The binder covers a surface of a bacterial DUF4286 domain-containing protein where a helix runs alongside the exposed edge of a β-sheet. Aromatic and aliphatic side chains lie between the two, with acidic and other polar groups around them. The binder is a 71-residue miniprotein. All structures here are predictions, and every effect on binding is computed from them rather than measured.

Target sequence: MFVFTVRVEMEKSHAEQWYKFMTQKHIQDVLDTNYFEKAELEIVLSDNDETSRFVSRYYFIEMELYERYLTKYAPKLRAEHSELFGDKVKAERTVSELKEYCFT

Starting binder sequence: EIFDKIYKLILNLKNKYYRIVFGRPREKRKDDDDDDDKKKKKIIYYYDVYLKDKDGNELLAFESERYKEKQ

Co-folded model of the target and the binder:
Amino acid sequence: MFVFTVRVEMEKSHAEQWYKFMTQKHIQDVLDTNYFEKAELEIVLSDNDETSRFVSRYYFIEMELYERYLTKYAPKLRAEHSELFGDKVKAERTVSELKEYCFT
Amino acid sequence: EIFDKIYKLILNLKNKYYRIVFGRPREKRKDDDDDDDKKKKKIIYYYDVYLKDKDGNELLAFESERYKEKQ
Repeated sequence: MFVFTVRVEMEKSHAEQWYKFMTQKHIQDVLDTNYFEKAELEIVLSDNDETSRFVSRYYFIEMELYERYLTKYAPKLRAEHSELFGDKVKAERTVSELKEYCFT
Repeated sequence: EIFDKIYKLILNLKNKYYRIVFGRPREKRKDDDDDDDKKKKKIIYYYDVYLKDKDGNELLAFESERYKEKQ
């Protein structure tokens, strides 16, 4: 299984609006494409009064599914996010393979 | 909305990291009046949603509704 991870950082003044957009619309739109098995949104707690950090994760079973998502849906979904937030939200994106261990 | 309440709850619980887990969308279950309303053009989708701490302890589970027009 693979995970597409987006780590974001923004000024605290934008955090609530971003969280609402993510939970009320964007994550559900991504899941509605049917390329992902589940999603997670993590709120990163910190002592920083200037910035907020979040981690979103989208889980998929094959790299081909992710590549098709990038071609078919990602441009529109990313443009929608960028129209609302532009440079206010800094994002780092990675793709990782999850390997099961005996602890699961 | 419940997500707004969750956000404020997590911010007030400064000692733990929490994750909101969204499952795949599912169509409405066949255990209610939906079959009686045969004129509806909208499909009700449900997301299983879980609030978990970093250790995987489940604090809350619920279904979130979303309405879509039938294509």

Every mutation is in the binder, and each step is made on the current lead, the best design so far. At the outset, the binder's first strand pairs with the target's edge strand, and its helix lies against the target's helix.

The first step changes Ile10 to Glu in the binder's helix, where the isoleucine rests on target Ile43. The predicted effect is negative, and the variant has no reliable docked pose. A carboxylate probably pays too much to shed its water beside a hydrophobic side chain. The starting design remains the current lead.

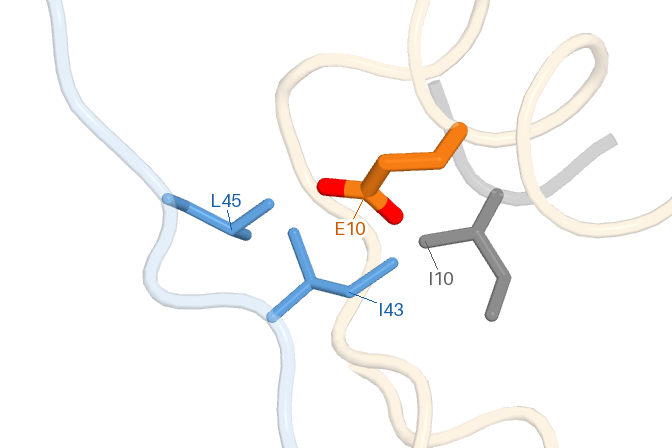
Ile10 to Glu near target Ile43 and Leu45, with the old side chain gray, the new one orange and target residues blue. Here and below, any dashes link polar atoms that lie close in one sampled model; the text follows the consensus of the predictions, so the two can differ.

One helical turn away, the next mutation is Tyr7 to Glu. The tyrosine lies against target Glu16, Tyr19, Ile43 and Phe54. Here the predicted effect is negative, so the mutation is dropped. The complex cannot be modelled with confidence, plausibly because a broad ring gives way to a charge that faces both hydrophobic residues and the target's own Glu16.

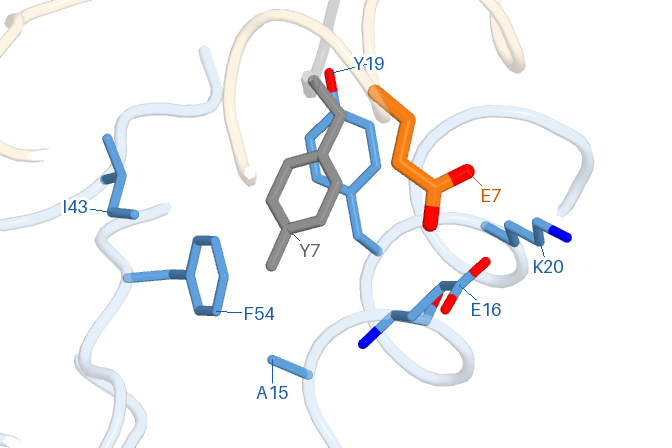
Tyr7 to Glu among target Ala15, Glu16, Tyr19, Lys20, Ile43 and Phe54.

Tyr7 to Phe is then combined with Asp4 to Glu. Tyr7 has the same partners as before, while Asp4 only grazes target Lys20 and Gln24. The pair has a negative predicted effect and is set aside. No dependable pose shows why such conservative changes matter, and either the missing hydroxyl or the longer acid could be responsible.

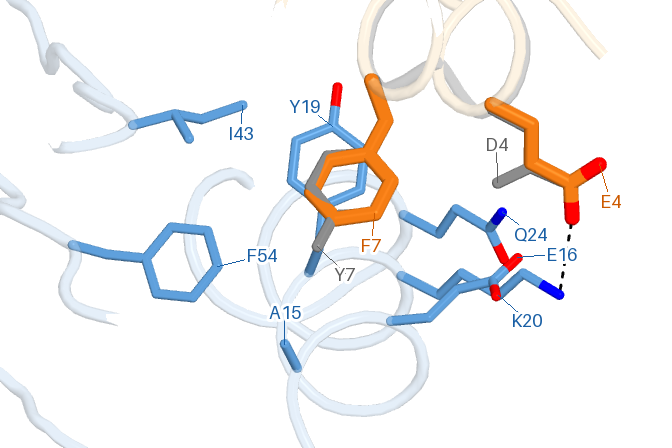
Tyr7 to Phe and Asp4 to Glu, with target residues including Glu16, Tyr19, Lys20 and Gln24.

At the binder's N-terminus, Glu1 to Asn replaces a residue that lies against target Gln24 and hydrogen-bonds to it. The predicted effect is neutral, and the current lead stands. The shorter asparagine hardly reaches Gln24, which suggests that this bond at a chain end contributes little.

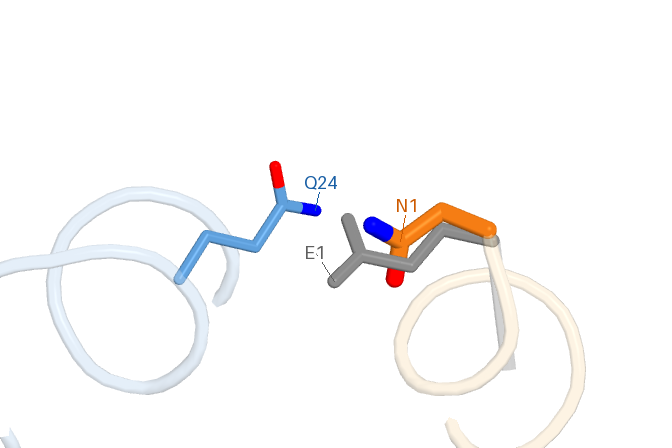
Glu1 to Asn beside target Gln24.

Gly23 to Glu adds a side chain in the loop after the binder's first strand, where the glycine only brushes target Leu31 and Glu37. The predicted effect is strongly positive, and this variant becomes the current lead. Glu23 lies against target Lys38. Further off, binder Lys16 gains a backbone hydrogen bond with target Leu45, binder Tyr18 settles on that leucine, and binder Phe3 meets target Gln24. Binder Tyr7 and Pro25 lose touch with target Ile43 and Leu31, respectively. An acid suits the nearby lysine, but the gain may owe more to the extended strand pairing, perhaps helped by replacing a flexible glycine.

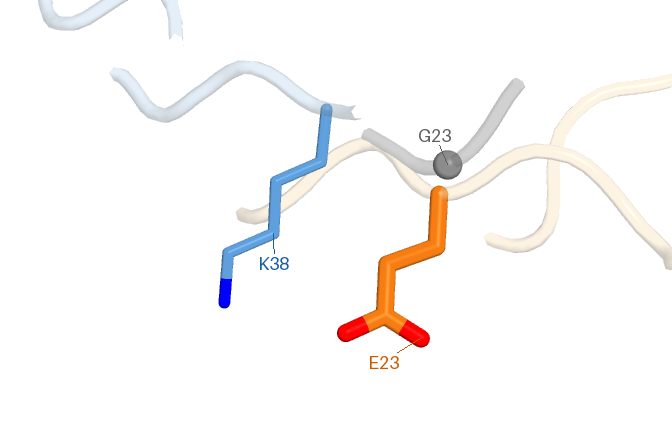
Gly23 to Glu beside target Lys38.

The following step pairs Lys8 to Ala with Arg24 to His. Lys8, in the helix, skims target Glu16, and Arg24, in the loop, now makes only glancing contact with target Leu31, Asn34 and Glu37. A large negative effect is predicted, and neither is kept. Ala8 has no lasting contact, while His24 hydrogen-bonds to target Asn34 and pairs its backbone with Glu37. However, binder Phe3 and Asp4 lose their hold on target Gln24, and Asp4 also leaves Lys20. Looser helix packing, or removing two positive charges near acidic residues, may outweigh the new bonds.

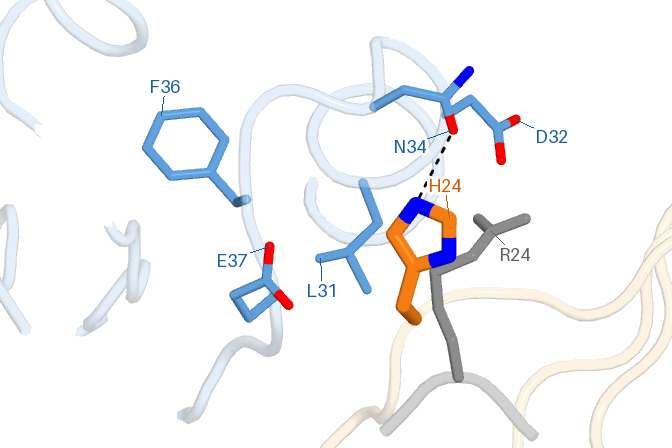
Arg24 to His near target Leu31, Asn34, Phe36 and Glu37.

Phe22 to Tyr alters the end of the binder's first strand. The ring nestles against target Thr23, Ile27, Gln28 and Leu31, and the backbone pairs with Ala39. The predicted effect is sharply negative, leaving the current lead in place. No convincing pose emerges. The only addition is a hydroxyl, so this largely nonpolar pocket probably lacks the room or the hydrogen-bond partner for it.

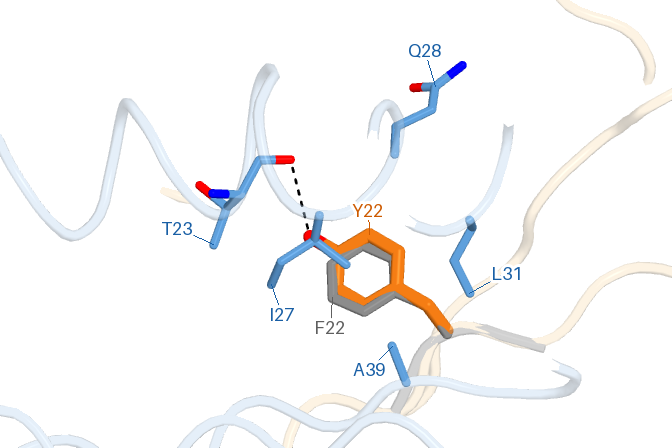
Phe22 to Tyr among target Thr23, Ile27, Gln28, Leu31 and Ala39.

Phe22 to His revisits that pocket, together with Tyr45 to Leu in the binder's third strand, where the tyrosine touches and hydrogen-bonds to target Asp32. This variant is discarded, with a strongly negative predicted effect. Its placement on the target is uncertain. A polar ring plausibly suits the pocket poorly, but leucine also gives up the bond to Asp32, and the two costs cannot be separated.

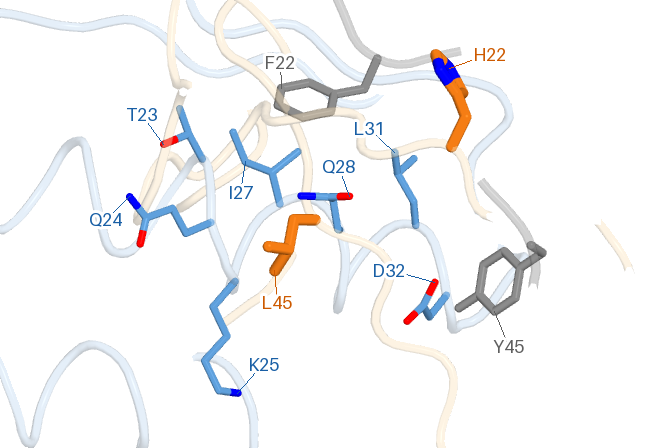
Phe22 to His and Tyr45 to Leu, laid onto the earlier design's pose, near target Ile27, Gln28, Leu31 and Asp32.

In the first strand, Ile20 to Leu changes a side chain that contacts target Tyr19 and Ile43 while its backbone pairs with Leu41. The predicted effect is essentially nil, so the current lead keeps isoleucine. Leucine preserves all these contacts, as might be expected from a hydrophobic residue of the same size.

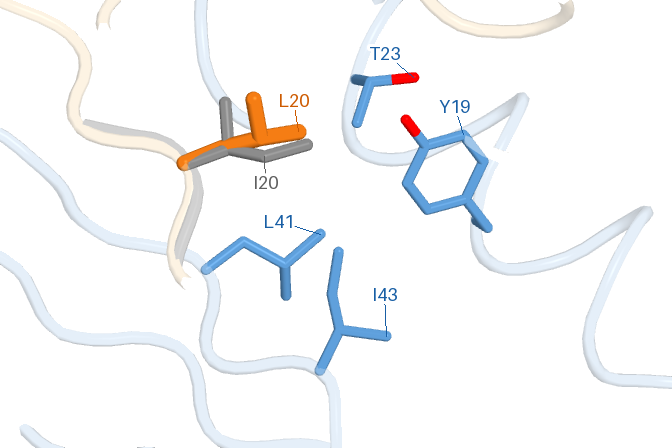
Ile20 to Leu among target Tyr19, Thr23, Leu41 and Ile43.

Ile20 to Leu returns alongside Arg24 to Pro, which replaces the arginine lying loosely by target Leu31, Asn34 and Glu37. Together they have a positive predicted effect, and both enter the current lead. Leu20 keeps target Tyr19 and the Leu41 pairing but leaves Ile43. Pro24 rests on target Glu37, and binder Pro25 regains Leu31, although some binder contacts with target Gln28 and Leu31 fade elsewhere. Since Leu20 alone is neutral, proline is the likelier contributor, possibly by stiffening the loop.

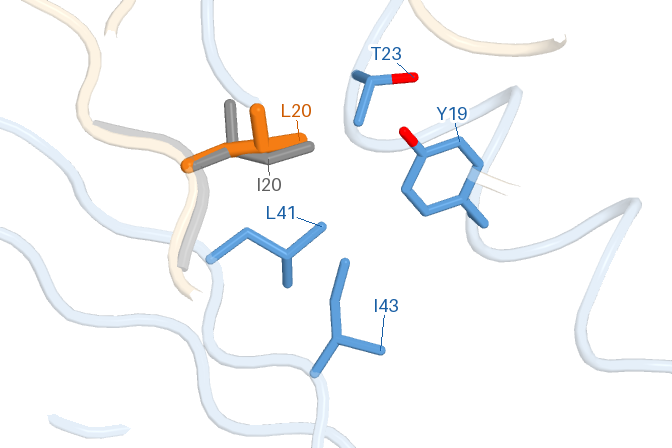
Ile20 to Leu, with target Tyr19, Thr23, Leu41 and Ile43 drawn.

The next step combines Phe3 to Thr, Tyr7 to Trp, Leu20 to Lys and Arg66 to Asn. Phe3, Tyr7 and Leu20 all gather around target Tyr19, while Arg66, in the fourth strand, forms salt bridges with target Asp29 and Asp32. The predicted effect is heavily negative, and none is retained. No trustworthy pose remains. Shrinking one ring, enlarging another, putting a charge in the hydrophobic cluster and removing the salt bridges could each do harm.

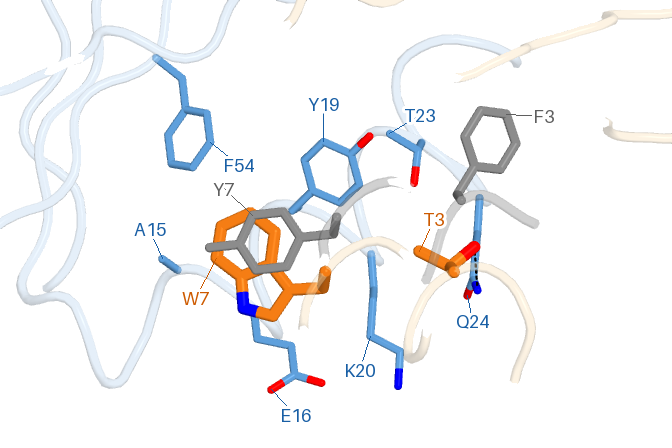
Tyr7 to Trp and Phe3 to Thr, near target Glu16, Tyr19, Thr23 and Phe54.

Another set comprises Glu1 to Gln, Tyr17 to Arg, Tyr18 to Phe and Lys52 to Tyr. Glu1 now barely meets target Gln24. In the first strand, Tyr17 hydrogen-bonds to target Glu42, and Tyr18 covers Leu45 while its backbone pairs with Ile43. Lys52 has no stable target contact. The predicted effect is positive, and the whole set is carried forward. Arg17 forms a salt bridge with target Glu42 and lies on Val44, Phe18 preserves the tyrosine's contacts, and Gln1 rests on Gln24. Tyr52 stays out of contact, and binder Tyr7 leaves target Phe54. The new charge pair is an appealing explanation, though nothing isolates it.

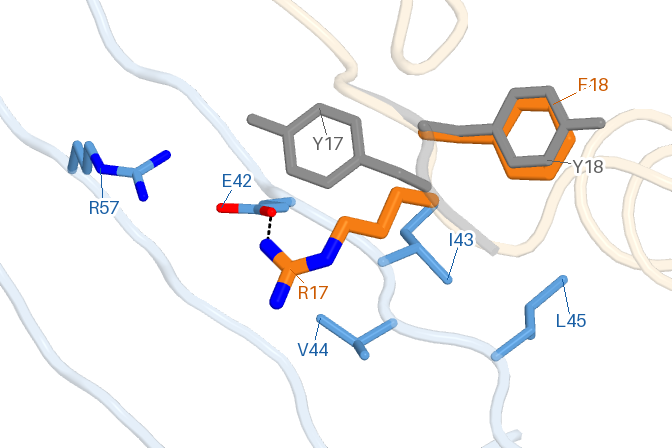
Tyr18 to Phe and Tyr17 to Arg along target Glu42, Ile43, Val44 and Leu45.

Phe22 to Met comes with Lys42 to Ala. Phe22 now touches target Thr23 and Ile27, whereas Lys42 sits in a loop with no lasting target contact. The predicted effect is negligible, and the current lead is unchanged. Met22 keeps the backbone bond to target Ala39 and reaches Ile27, Gln28 and Leu31, while binder Leu20 slips off target Tyr19. Ala42 stays out of contact. The pocket seems to accept a flexible nonpolar chain in place of a ring.

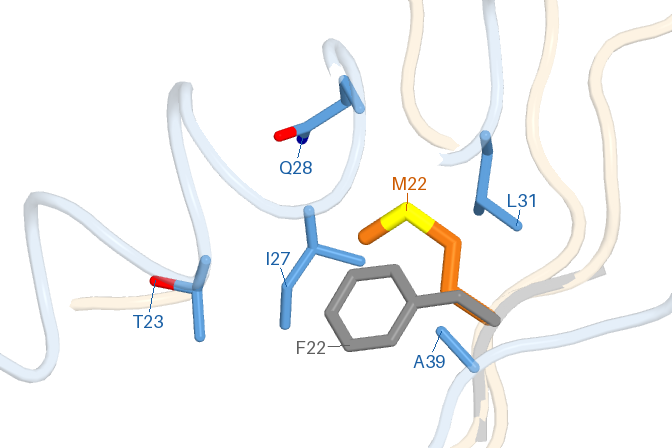
Phe22 to Met among target Thr23, Ile27, Gln28, Leu31 and Ala39.

Tyr45 to Arg replaces a ring that leans on target Asp32. With a neutral predicted effect, it is not adopted. Arginine keeps that contact and adds a salt bridge, and binder Tyr47 picks up target Leu31. Binder Arg66 and Lys68 already pair with Asp32, so a further positive charge may have little to offer.

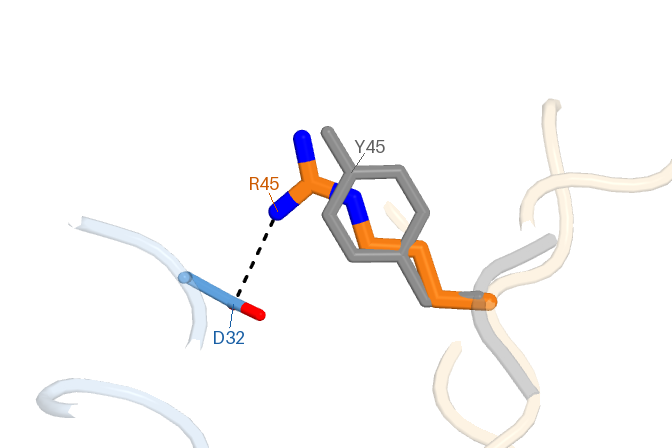
Tyr45 to Arg beside target Asp32.

Back in the helix, Phe3 to Leu is joined by Ile10 to Leu. Phe3 spans target Tyr19, Thr23 and Gln24, and Ile10 touches target Ile43 and Leu45. The predicted effect is negative, so both original residues stay. Leu3 retains Thr23 and a backbone-mediated hydrogen bond with Tyr19 but loses its other packing, and Leu10 only skims its partners. Binder Tyr7 regains target Phe54. Shape appears to matter as well as hydrophobicity, though the share of each mutation is unknown.

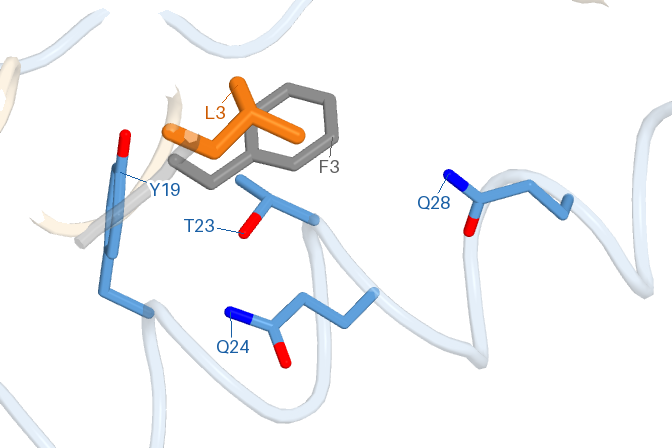
Phe3 to Leu near target Tyr19, Thr23, Gln24 and Gln28.

Leu11 to Met, Lys16 to Val, Glu23 to Ile and Tyr45 to Asn are made together. Leu11 and Lys16 both contact target Leu45, and Lys16 also has its backbone bond there and a salt bridge to Asp47. Glu23 now just brushes target Leu31, and Tyr45 rests on Asp32. The predicted effect is very negative, and the set is rejected. The binder shifts: Met11 loses contact, Val16 keeps only its packing on Leu45, Ile23 grazes target Lys38, and Asn45 bonds to target Gln28. Binder Ile10 and Arg17 also leave target Leu45 and Val44, respectively, so a loosening at this end of the paired strands is a likely cause.

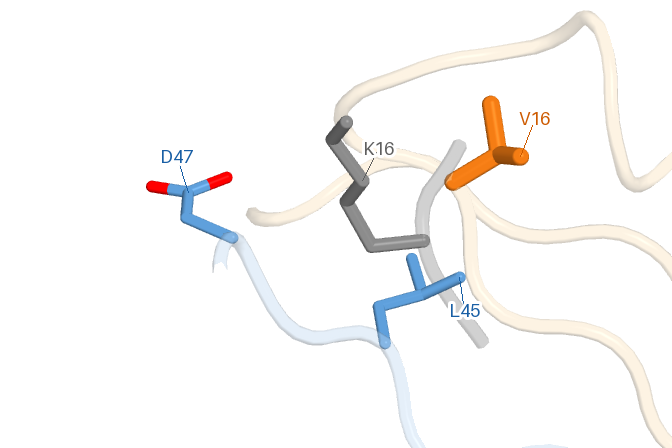
Lys16 to Val near target Leu45 and Asp47.

Glu27 to Ala and Tyr46 to Thr change residues in the second and third strands, neither in steady contact with the target. The predicted effect is neutral, and the current lead carries on. The replacements make no lasting contact either, which probably explains the indifference.

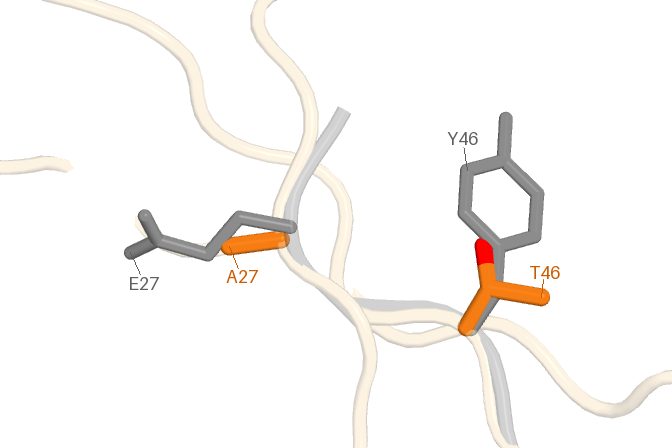
Glu27 to Ala and Tyr46 to Thr, with no target residue close enough to draw.

A further step groups Lys14 to Pro, Phe22 to Met, Pro24 to Lys and Ser64 to Tyr. Loop residue Lys14 has no steady partner, Phe22 sits on target Thr23 and Ile27, Pro24 touches target Glu37, and Ser64, in the fourth strand, grazes target Gln28. Overall the predicted effect is neutral, and none is kept. Met22 again reaches target Ile27, Gln28 and Leu31, and Lys24 adds a salt bridge and a backbone bond with Glu37. Pro14 and Tyr64 add nothing evident. Binder Arg19 and Leu20 lose their packing on target Glu42 and Tyr19, respectively, so gains and losses may cancel.

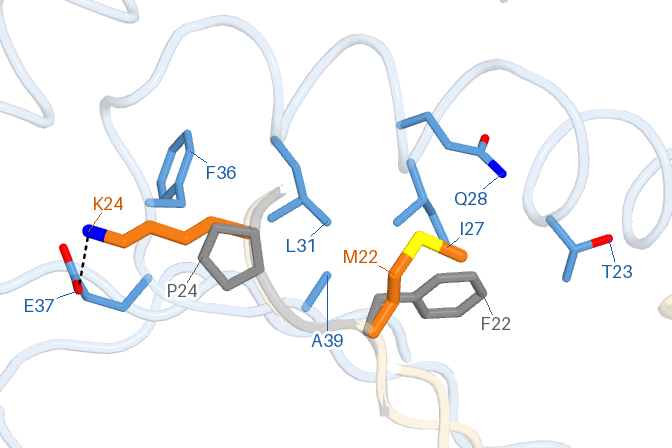
Phe22 to Met and Pro24 to Lys, near target Ile27, Gln28, Leu31 and Glu37.

The best design overall is the current lead, which carries Gln1, Arg17, Phe18, Leu20, Glu23, Pro24 and Tyr52. Its interface is confidently modelled, and its predicted binding is far better than that of the starting design.

Final binder sequence: QIFDKIYKLILNLKNKRFRLVFEPPREKRKDDDDDDDKKKKKIIYYYDVYLYDKDGNELLAFESERYKEKQ

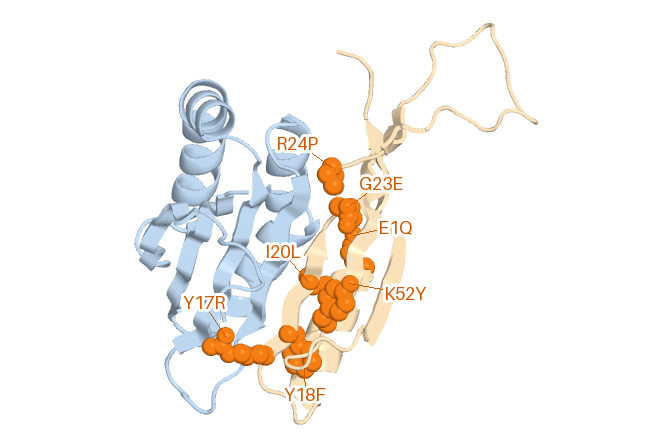
The whole final complex, with the target pale blue, the binder pale orange and side chains that differ from the start as orange spheres.

For this target, the predictions favor a binder strand whose residues 16, 18, 20 and 22 pair through the backbone with target Leu45, Ile43, Leu41 and Ala39. Position 22 suits a nonpolar side chain, Phe or Met, against target Ile27, and position 20 takes Leu or Ile. In the helix, the favored residues are Phe3 and Tyr7 around target Tyr19, and Ile10 against target Ile43 and Leu45. The loop does best with Glu in place of Gly at 23 and probably with Pro at 24, although Glu23's contact with target Lys38 does not persist.

Around this core, the favored design sets positive charges against the target's acids: Lys16 with Asp47, Arg17 with Glu42, Arg19 with Glu40, Arg66 with Asp29 and Asp32, and Lys68 with Asp32. These pairs are not tested singly, and another at Asp32 brings no predicted gain. The predictions argue against acids at binder positions 7 and 10, a polar ring at 22, and, less directly, changes that thin the packing on target Tyr19 or Leu45.